The target was a PIN domain-containing protein from Candidatus Lokiarchaeota.

Target sequence: MIHLVIDTNIIYSAIYNKNGIERQLLNCIIDNDEIQLFAPVIFWDEILRNLSKKLNFQEETVNSILSQFDIIEISPKQYETKIVEARSLIFHENDIPFVACALFLNAPIWSGNETHFKALDKSKKVIWFNSKRLNDFLKKATSIN

Starting minibinder: DMSFLRALYRSGPSDLEFVLRHAAHVAAGNNGALIEYKRIKAKAQAGEELTDQEREDKALFKEYMKIALDVMSDNVQ

Modelled complex:
């Protein structure tokens, strides 16, 4: 079982470009039982707010659709012991819960936001995957083709 | 409980997509399908053999999640 923390921008990319690598990877992950997605609880609030502005659905409907995805929510109580370490690893405050979640799970983060997450490559405390890196990793580590 | 998703899929995959597009408040209130999907996955991960119905239900829910992504994509302003 591979644990993977997912950033909000992956969902936006997969929705806005249904022929893009993020959608292809999400579909492969959905089909493959070897990977479990995780996110901090604030992930849902951020996605709901942004997608409700962009989709032709009422907010309640967007929330109902999003709740169907198998993403395990990590609460602040679970990752809070990792917040101080997470803050030392990255520059942007909004990313701290995601990095703390990754530290708590000992899992990589999947994000397209290179500006925000490239710093993780230096410390090597948390593995950062952009979509290309993730695709290459999954082809080697799973039955994903 | 997967009975609602099974009924929609048997009438055609396009009926499931139609329900998501036009009556999402009805379909989206059904957390029972996700709960059952997670139970089936945990059973398989524990090394237990799945029944034929459990294999079909797992595959159906995977299709449901992928259709949900398409529905959102088709409704971007």
């Amino acid at each position: 079982m591979i644990h993977l923390v997912i950033d909000t921008n992956i969902i936006y990319s997969a929705i806005y470009n249904k022929n893009g690598i993020e959608r292809q990877l999400l579909n492969c992950i959905i089909d493959n039982d070897e990977i479990q997605l995780f996110a901090p609880v604030i992930f849902w609030d951020e996605i709901l707010r942004n997608l409700s502005k962009k989709l032709n659905f009422q907010e309640e409907t967007v929330n109902s659709i999003l709740s169907q995805f198998d993403i395990i929510e990590i609460s602040p109580k679970q990752y809070e012991t990792k917040i101080v370490e997470a803050r030392s690893l990255i520059f942007h405050e909004n990313d701290i819960p995601f990095v703390a979640c990754a530290l708590f799970l000992n899992a990589p983060i999947w994000s397209g936001n290179e500006t925000h997450f490239k710093a993780l490559d230096k410390s090597k405390k948390v593995i950062w995957f952009n979509s290309k890196r993730l695709n290459d990793f999954l082809k080697k580590a799973t039955s994903i083709n | 409980d997967m009975s609602f998703l099974r009924a929609l899929y048997r009438s055609g995959p396009s009926d499931l997509e139609f329900v998501l597009r036009h009556a999402a408040h009805v379909a989206a209130g059904n957390n029972g399908a996700l709960i059952e999907y997670k139970r089936i996955k945990a059973k398989a991960q524990a090394g237990e053999e799945l029944t034929d119905q459990e294999r079909e239900d797992k595959a159906l829910f995977k299709e449901y999640m992928k259709i949900a992504l398409d529905v959102m994509s088709d409704n971007v302003q």

All structures and effects on binding described here were computed, not measured.

## Round 1: P13V/L34F/M72L

In the starting design, the first reference, binder Pro13 lay in a loop without steady target contact, and Leu34 in helix 3 touched target Asp70. Met72 in helix 4 sat among target Ile15, Leu55, Ile65, Leu66 and Phe69.

Computed binding barely changed, and the edits were dropped. Val13 stayed uninvolved, Phe34 additionally reached target Gln68 and Phe69, and Leu72 met target Ile15, Phe57 and Ile65. This greasy patch apparently accepted either hydrophobic residue.

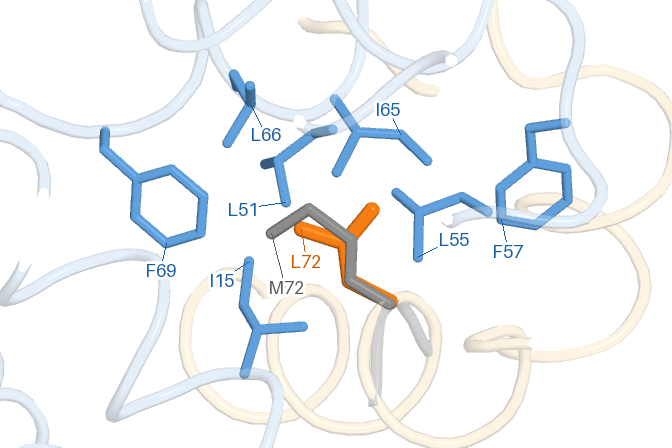
M72L near target Ile15, Phe57 and Ile65, with the old side chain gray, the new one orange and target residues blue. In every panel, a dashed line is a polar contact in that particular model; some don't hold up in repeat predictions, and the text doesn't count them.

## Round 2: R21K/K58W/F61A

Binder Arg21 in helix 2 grazed target Phe57. In helix 4, Lys58 formed a salt bridge with target Asp33, and Phe61 brushed target Gln68.

The variant scored level with the reference and was not kept. Lys21 rested on target Phe57, Trp58 touched target Asp33 without pairing charges, and Ala61 made no steady contact. The Lys58 salt bridge therefore looked dispensable.

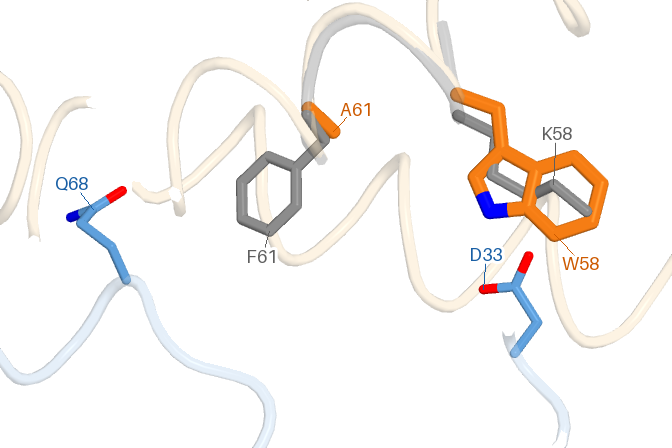
K58W and F61A with target Asp33 and Gln68.

## Round 3: L69F/D70G/V71E

Along helix 4, binder Leu69 lay against target Arg23 and Phe69, Asp70 paired with target Arg23, and Val71 touched target Phe57.

Binding was predicted to weaken greatly, and the pose shifted. The new phenylalanine also reached target Ala14, Ile15 and Ile65, but Gly70 lost the salt bridge and Glu71 had no steady partner. The bulkier ring may have displaced the helix, which glycine could also destabilize.

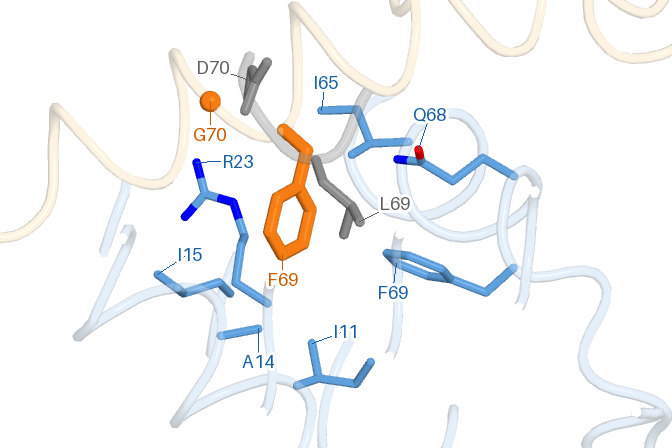
L69F and D70G near target Ile15, Arg23 and Phe69.

## Round 4: A28V/K38I/L69F

Binder Ala28 in helix 2 touched target Ser64, and its backbone hydrogen-bonded to target Gln68. Lys38 in helix 3 lay against target Asp70, and Leu69 against target Arg23 and Phe69.

This variant scored far below the reference, and its position on the target was uncertain. L69F had now featured in two large losses, suggesting a poor fit for the ring, though it was never tested alone.

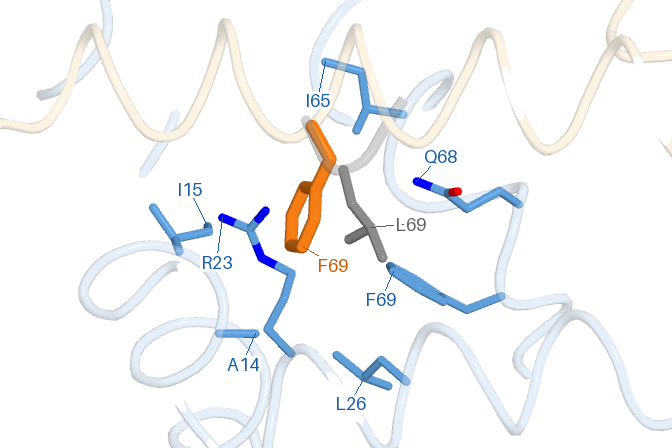
L69F with target Ile15, Arg23 and Phe69.

## Round 5: A28N/K58L/M72L

Binder Ala28 contacted target Ser64 and Gln68, Lys58 paired with target Asp33, and Met72 occupied the hydrophobic patch around target Ile15.

The design was predicted to bind far more tightly and became the reference, carrying all three edits forward. Asn28 had no steady contact, Leu58 only grazed target Asp33, and Leu72 touched target Ile15, Phe57 and Ile65.

Helix 2 gained hydrophobic contacts: binder Leu16 and Leu20 met target Phe57, and Val19 met target Ile65. This resettling may explain the gain better than the edited side chains' own contacts, especially as M72L had brought no evident benefit in round 1.

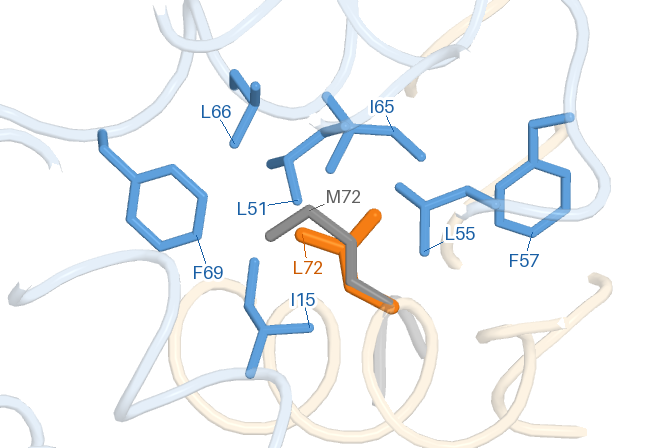
M72L among target Ile15, Leu55, Phe57 and Ile65.

## Round 6: M65Q/V76A/Q77R

Binder Met65 in helix 4 lay on target Ile30 and Phe69. In the tail, Val76 touched target Tyr16 and Leu55, while Gln77 hydrogen-bonded to target Lys54, Leu55 and Asn56.

Computed binding fell sharply. Gln65 kept its neighbors and bonded to the backbone of target Gln68, but Ala76 and Arg77 both lost target Leu55, and helix 2 lost its recent gains. A polar amide at 65 and a smaller residue at 76 probably covered the greasy surfaces poorly.

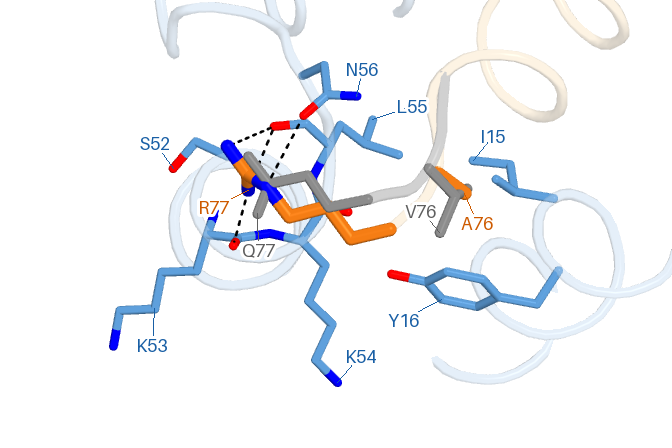
Q77R and V76A near target Tyr16, Lys54, Leu55 and Asn56.

## Round 7: D70W/L72W/S73M

Binder Asp70 paired with target Arg23, and Leu72 sat in the hydrophobic patch. Ser73, also in helix 4, touched target Lys18 and hydrogen-bonded to target Arg23 and the Ile15 backbone.

The variant was predicted to bind much worse. Trp70 bonded to target Asn27, Trp72 reached target Leu51, and Met73 lay against target Ala14, Ile15 and Arg23. The original salt bridge and serine hydrogen bonds disappeared, and added bulk seemingly could not replace them.

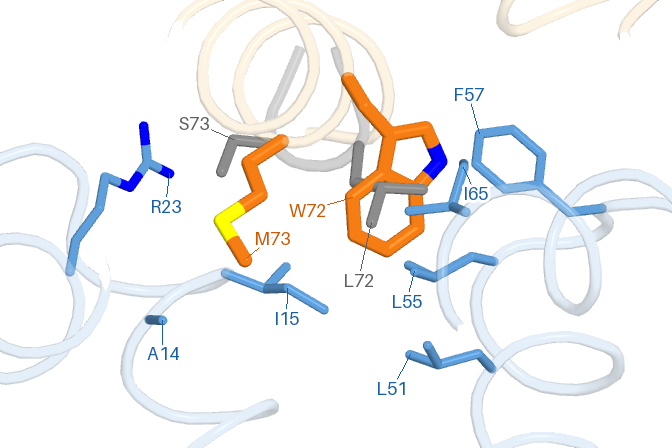
L72W and S73M near target Ile15, Arg23, Leu51 and Phe57.

## Round 8: K41Y/L69N/L72M

Binder Lys41 in helix 3 touched target Asp33 and paired with target Asp70. Leu69 lay on target Arg23 and Phe69, and Leu72 on target Ile15, Phe57 and Ile65.

The edits were predicted to weaken binding severely, leaving no reliable placement. Removing a positive charge between two target aspartates was one plausible cause, but its effect could not be separated from the other edits.

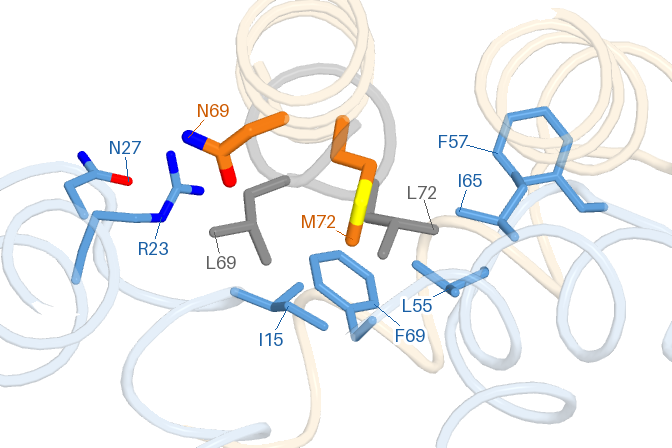
L72M and L69N, overlaid on the reference pose, near target Ile15, Arg23 and Phe69.

## Round 9: A23M/K41R/D70N

Binder Ala23 in helix 2 touched target Ser64, Lys41 paired with target Asp70, and the binder's own Asp70 paired with target Arg23.

The result scored well below the reference. Arg41 formed salt bridges with target Asp33 and Asp70, but Met23 had no steady contact and Asn70 offered target Arg23 only a hydrogen bond. Helix 2 lost its hydrophobic contacts, perhaps dislodged by the larger methionine, and the missing negative charge may have added to the cost.

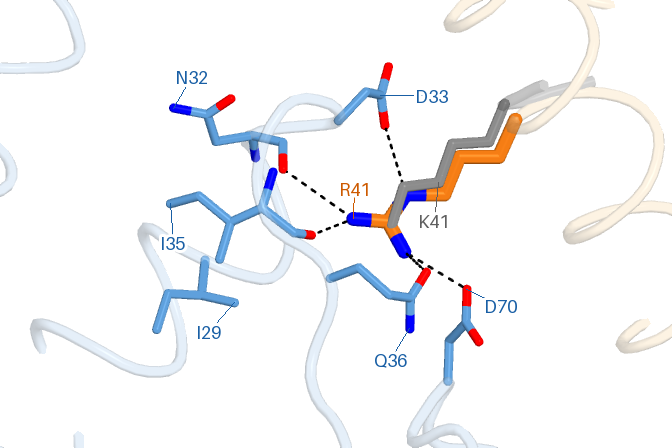
K41R near target Asp33, Ile35, Gln36 and Asp70.

## Round 10: A33N/K38N/L69Q

In helix 3, binder Ala33 brushed target Gln68 and Lys38 paired with target Asp70. Leu69 rested on target Arg23 and Phe69.

Computed binding dropped steeply, and the complex could not be modelled with confidence. The edits removed a charge and a hydrophobic side chain together, but no dependable contacts were available to explain the loss.

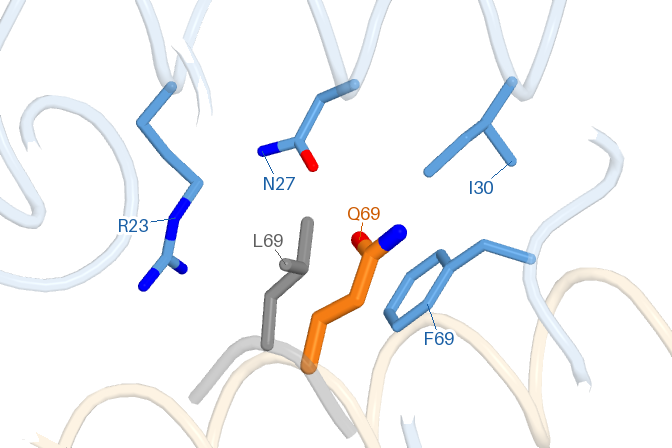
L69Q, overlaid on the reference pose, near target Arg23 and Phe69.

## Round 11: V26T/M65Q/L69I

Binder Val26 in helix 2 touched target Gln68. Met65 and Leu69 both lay against target Phe69, also reaching target Ile30 and Arg23, respectively.

The variant was predicted to bind far more weakly. Thr26 lost steady contact, Ile69 lost the backbone bond to target Arg23, and helix 2 again shed its hydrophobic contacts. Gln65 behaved as in round 6, reinforcing the suspicion that its extra hydrogen bond was a poor trade for methionine's nonpolar surface.

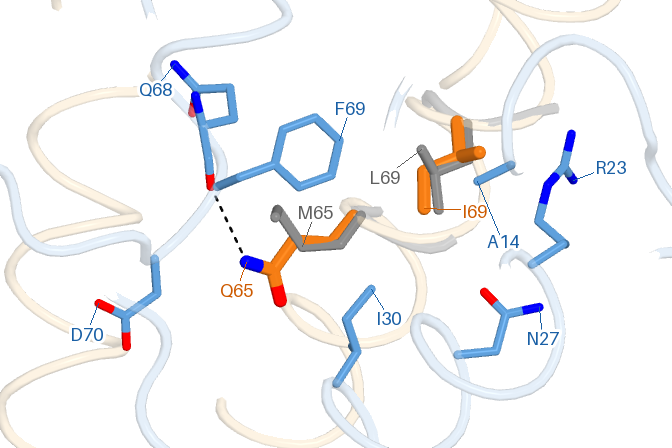
L69I and M65Q near target Arg23, Ile30, Gln68 and Phe69.

## Round 12: D15P/N75F/V76I

Binder Asp15, early in helix 2, had no steady target contact. Asn75, ending helix 4, touched target Phe57 and made backbone bonds with target Asn56. Val76 touched target Tyr16 and Leu55.

These edits were predicted to strengthen binding, and all three joined the reference. Phe75 lay against target Phe57 without the Asn56 bonds, while Ile76 additionally reached target Ile15 and Lys54. Better hydrophobic coverage probably helped. Pro15 made no steady contact but may have influenced helix 2, which gained contacts with target Glu60 and Ser64.

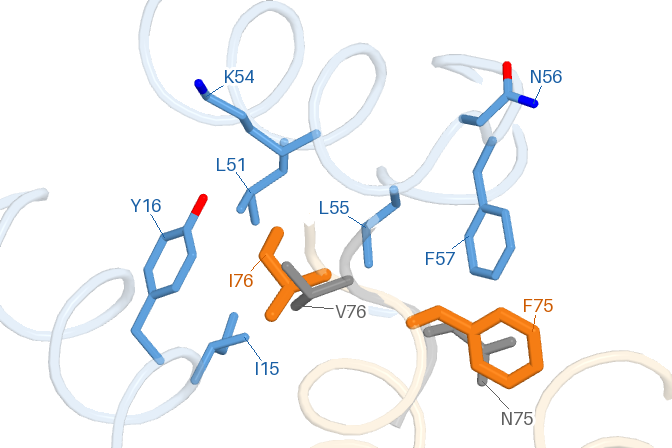
V76I and N75F near target Ile15, Tyr16, Leu55 and Phe57.

## Round 13: L34T/D74Q/I76M

Binder Leu34 now touched target Gln68, Asp74 in helix 4 paired with target Lys18, and Ile76 contacted target Ile15, Tyr16, Lys54 and Leu55.

The variant was predicted to bind worse. Thr34 and Met76 kept the same partners, whereas Gln74 lost steady contact. The broken salt bridge was a likely contributor, although binder Lys38 also lost its pairing with target Asp70.

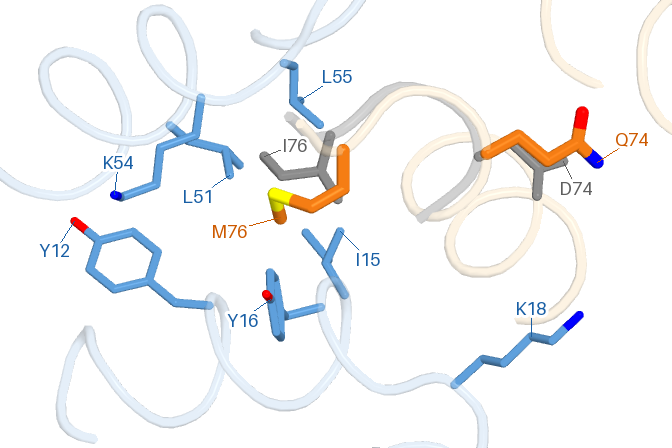
I76M and D74Q near target Tyr16, Lys18 and Leu55.

## Round 14: K62R/K66Q/S73I

In helix 4, binder Lys62 and Lys66 both touched target Ile30 and paired with target Asp33 and Asp31, respectively. Ser73 bonded to target Arg23 and the Ile15 backbone.

Computed binding went down sharply. Arg62 kept its salt bridge, but Gln66 traded its own for a hydrogen bond to target Asn27. Ile73 touched target Ile15 and Tyr16 without serine's bonds. Losing both a charge pair and the hydroxyl probably outweighed the new contacts.

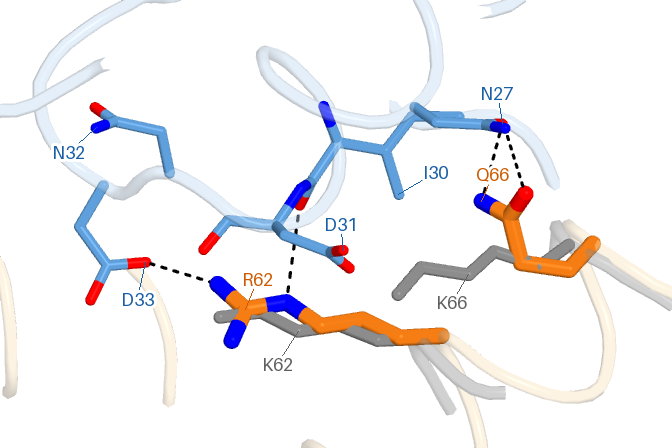
K62R and K66Q near target Asn27, Asp31 and Asp33.

## Round 15: A27Y/D70Y/S73Y

Binder Ala27 in helix 2 touched target Glu60, while Asp70 and Ser73 both engaged target Arg23.

The design scored below the reference. Tyr27 stayed against target Glu60, Tyr70 merely grazed target Arg23, and Tyr73 lay on target Ile15, Tyr16 and Lys18. As in round 7, the arginine seemed better served by a carboxylate and a small hydroxyl than by large side chains.

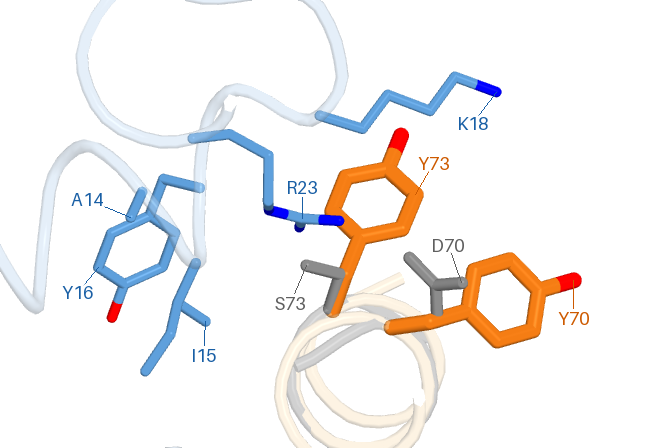
S73Y and D70Y near target Ile15, Tyr16, Lys18 and Arg23.

## Round 16: K38M/Y64W/Q77R

Binder Lys38 paired with target Asp70, and Tyr64 in helix 4 touched target Gln68. Gln77 bonded through its backbone to target Tyr16 and Lys54.

Predicted binding was essentially unchanged, so the reference stood. Met38 lost the salt bridge, Trp64 additionally reached target Ile65, and Arg77 kept the backbone bonds, which need no particular side chain. The Lys38 charge was apparently either expendable or offset by gains elsewhere.

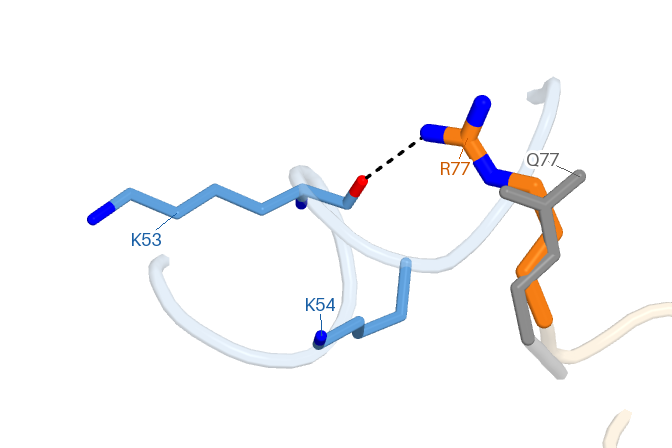
Q77R beside target Lys53 and Lys54.

## Round 17: K38R/Q45V/L69N

Binder Lys38 paired with target Asp70, and Gln45 in helix 3 touched target Met1 and Asp33, bonding to the latter's backbone. Leu69 lay on target Arg23 and Phe69, with a backbone bond to the arginine.

The variant scored about the same and was not adopted. Arg38 preserved the salt bridge, Val45 kept its neighbors without the hydrogen bond, and Asn69 retained all of leucine's contacts. Leucine was thus not essential here, suggesting that the loss in round 8 depended on the other edits or the earlier reference.

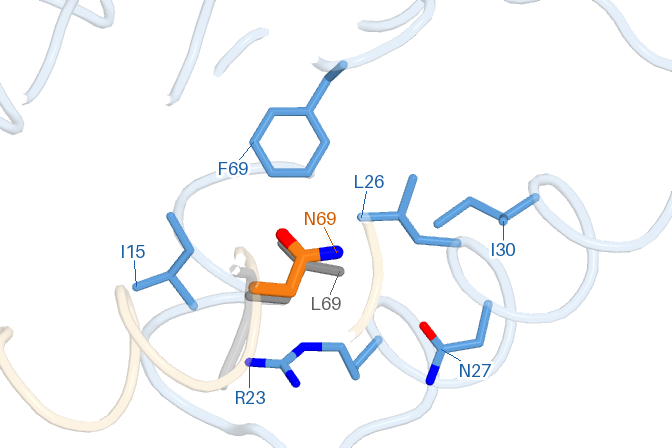
L69N near target Arg23 and Phe69.

## Round 18: A23I/M65G/K66R

Binder Ala23 bonded through its backbone to target Ser64. Met65 covered target Ile30 and Phe69, while Lys66 touched target Ile30 and paired with target Asp31.

The edits were predicted to weaken binding greatly. Ile23 met target Thr61 and Ile65 but lost its backbone bond. Arg66 kept the salt bridge, while Gly65 only bonded to target Gln68. Uncovering the hydrophobic pair and crowding helix 2 were both plausible causes.

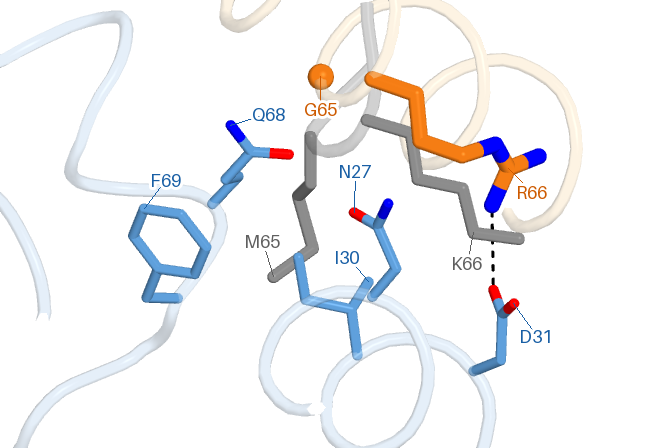
K66R and M65G near target Ile30, Asp31 and Phe69.

## What the predictions favor

The best design came from round 12. It carried D15P/A28N/K58L/M72L/N75F/V76I and was predicted to bind far better than the start, with a confidently modelled interface.

Final minibinder: DMSFLRALYRSGPSPLEFVLRHAAHVANGNNGALIEYKRIKAKAQAGEELTDQEREDLALFKEYMKIALDVLSDFIQ

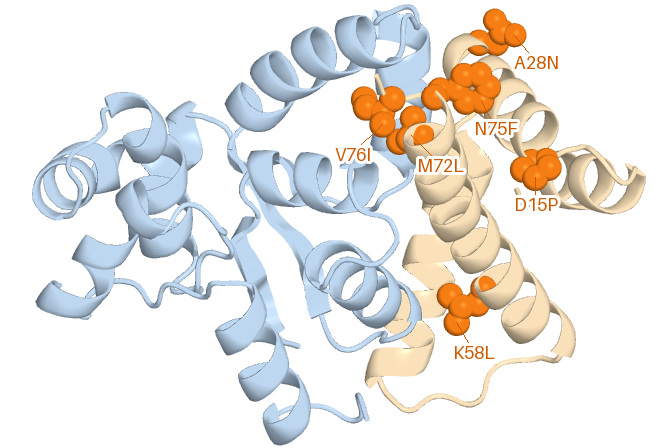
The final complex, with the target pale blue, the binder pale orange and side chains that differ from the start as orange spheres.

Because edits always came in threes, individual preferences remain inferences. The predictions favor hydrophobic side chains along helix 4 and the tail: binder Met65 on target Ile30 and Phe69, Leu72 on target Ile15, Leu55 and Ile65, Phe75 on target Phe57, and Ile76 beside target Tyr16. Binder position 69 suited leucine and once tolerated asparagine. In helix 2, binder Val19 covered target Ile65, and a small Ala23 fitted beside target Ser64.

Around this core, the predictions favor complementary charges: positive residues at binder positions 41, 62 and 66 for target Asp70, Asp33 and Asp31, and binder Asp70 and Asp74 for target Arg23 and Lys18. Binder Ser73 supplied close hydrogen bonds, while positions 38, 58 and 77 appeared more flexible.

The changes to avoid, judging by predicted binding, are larger side chains at binder positions 23 and 73, phenylalanine at 69, glutamine or glycine at 65, alanine at 76, and loss of charge at 41, 66, 70 or 74.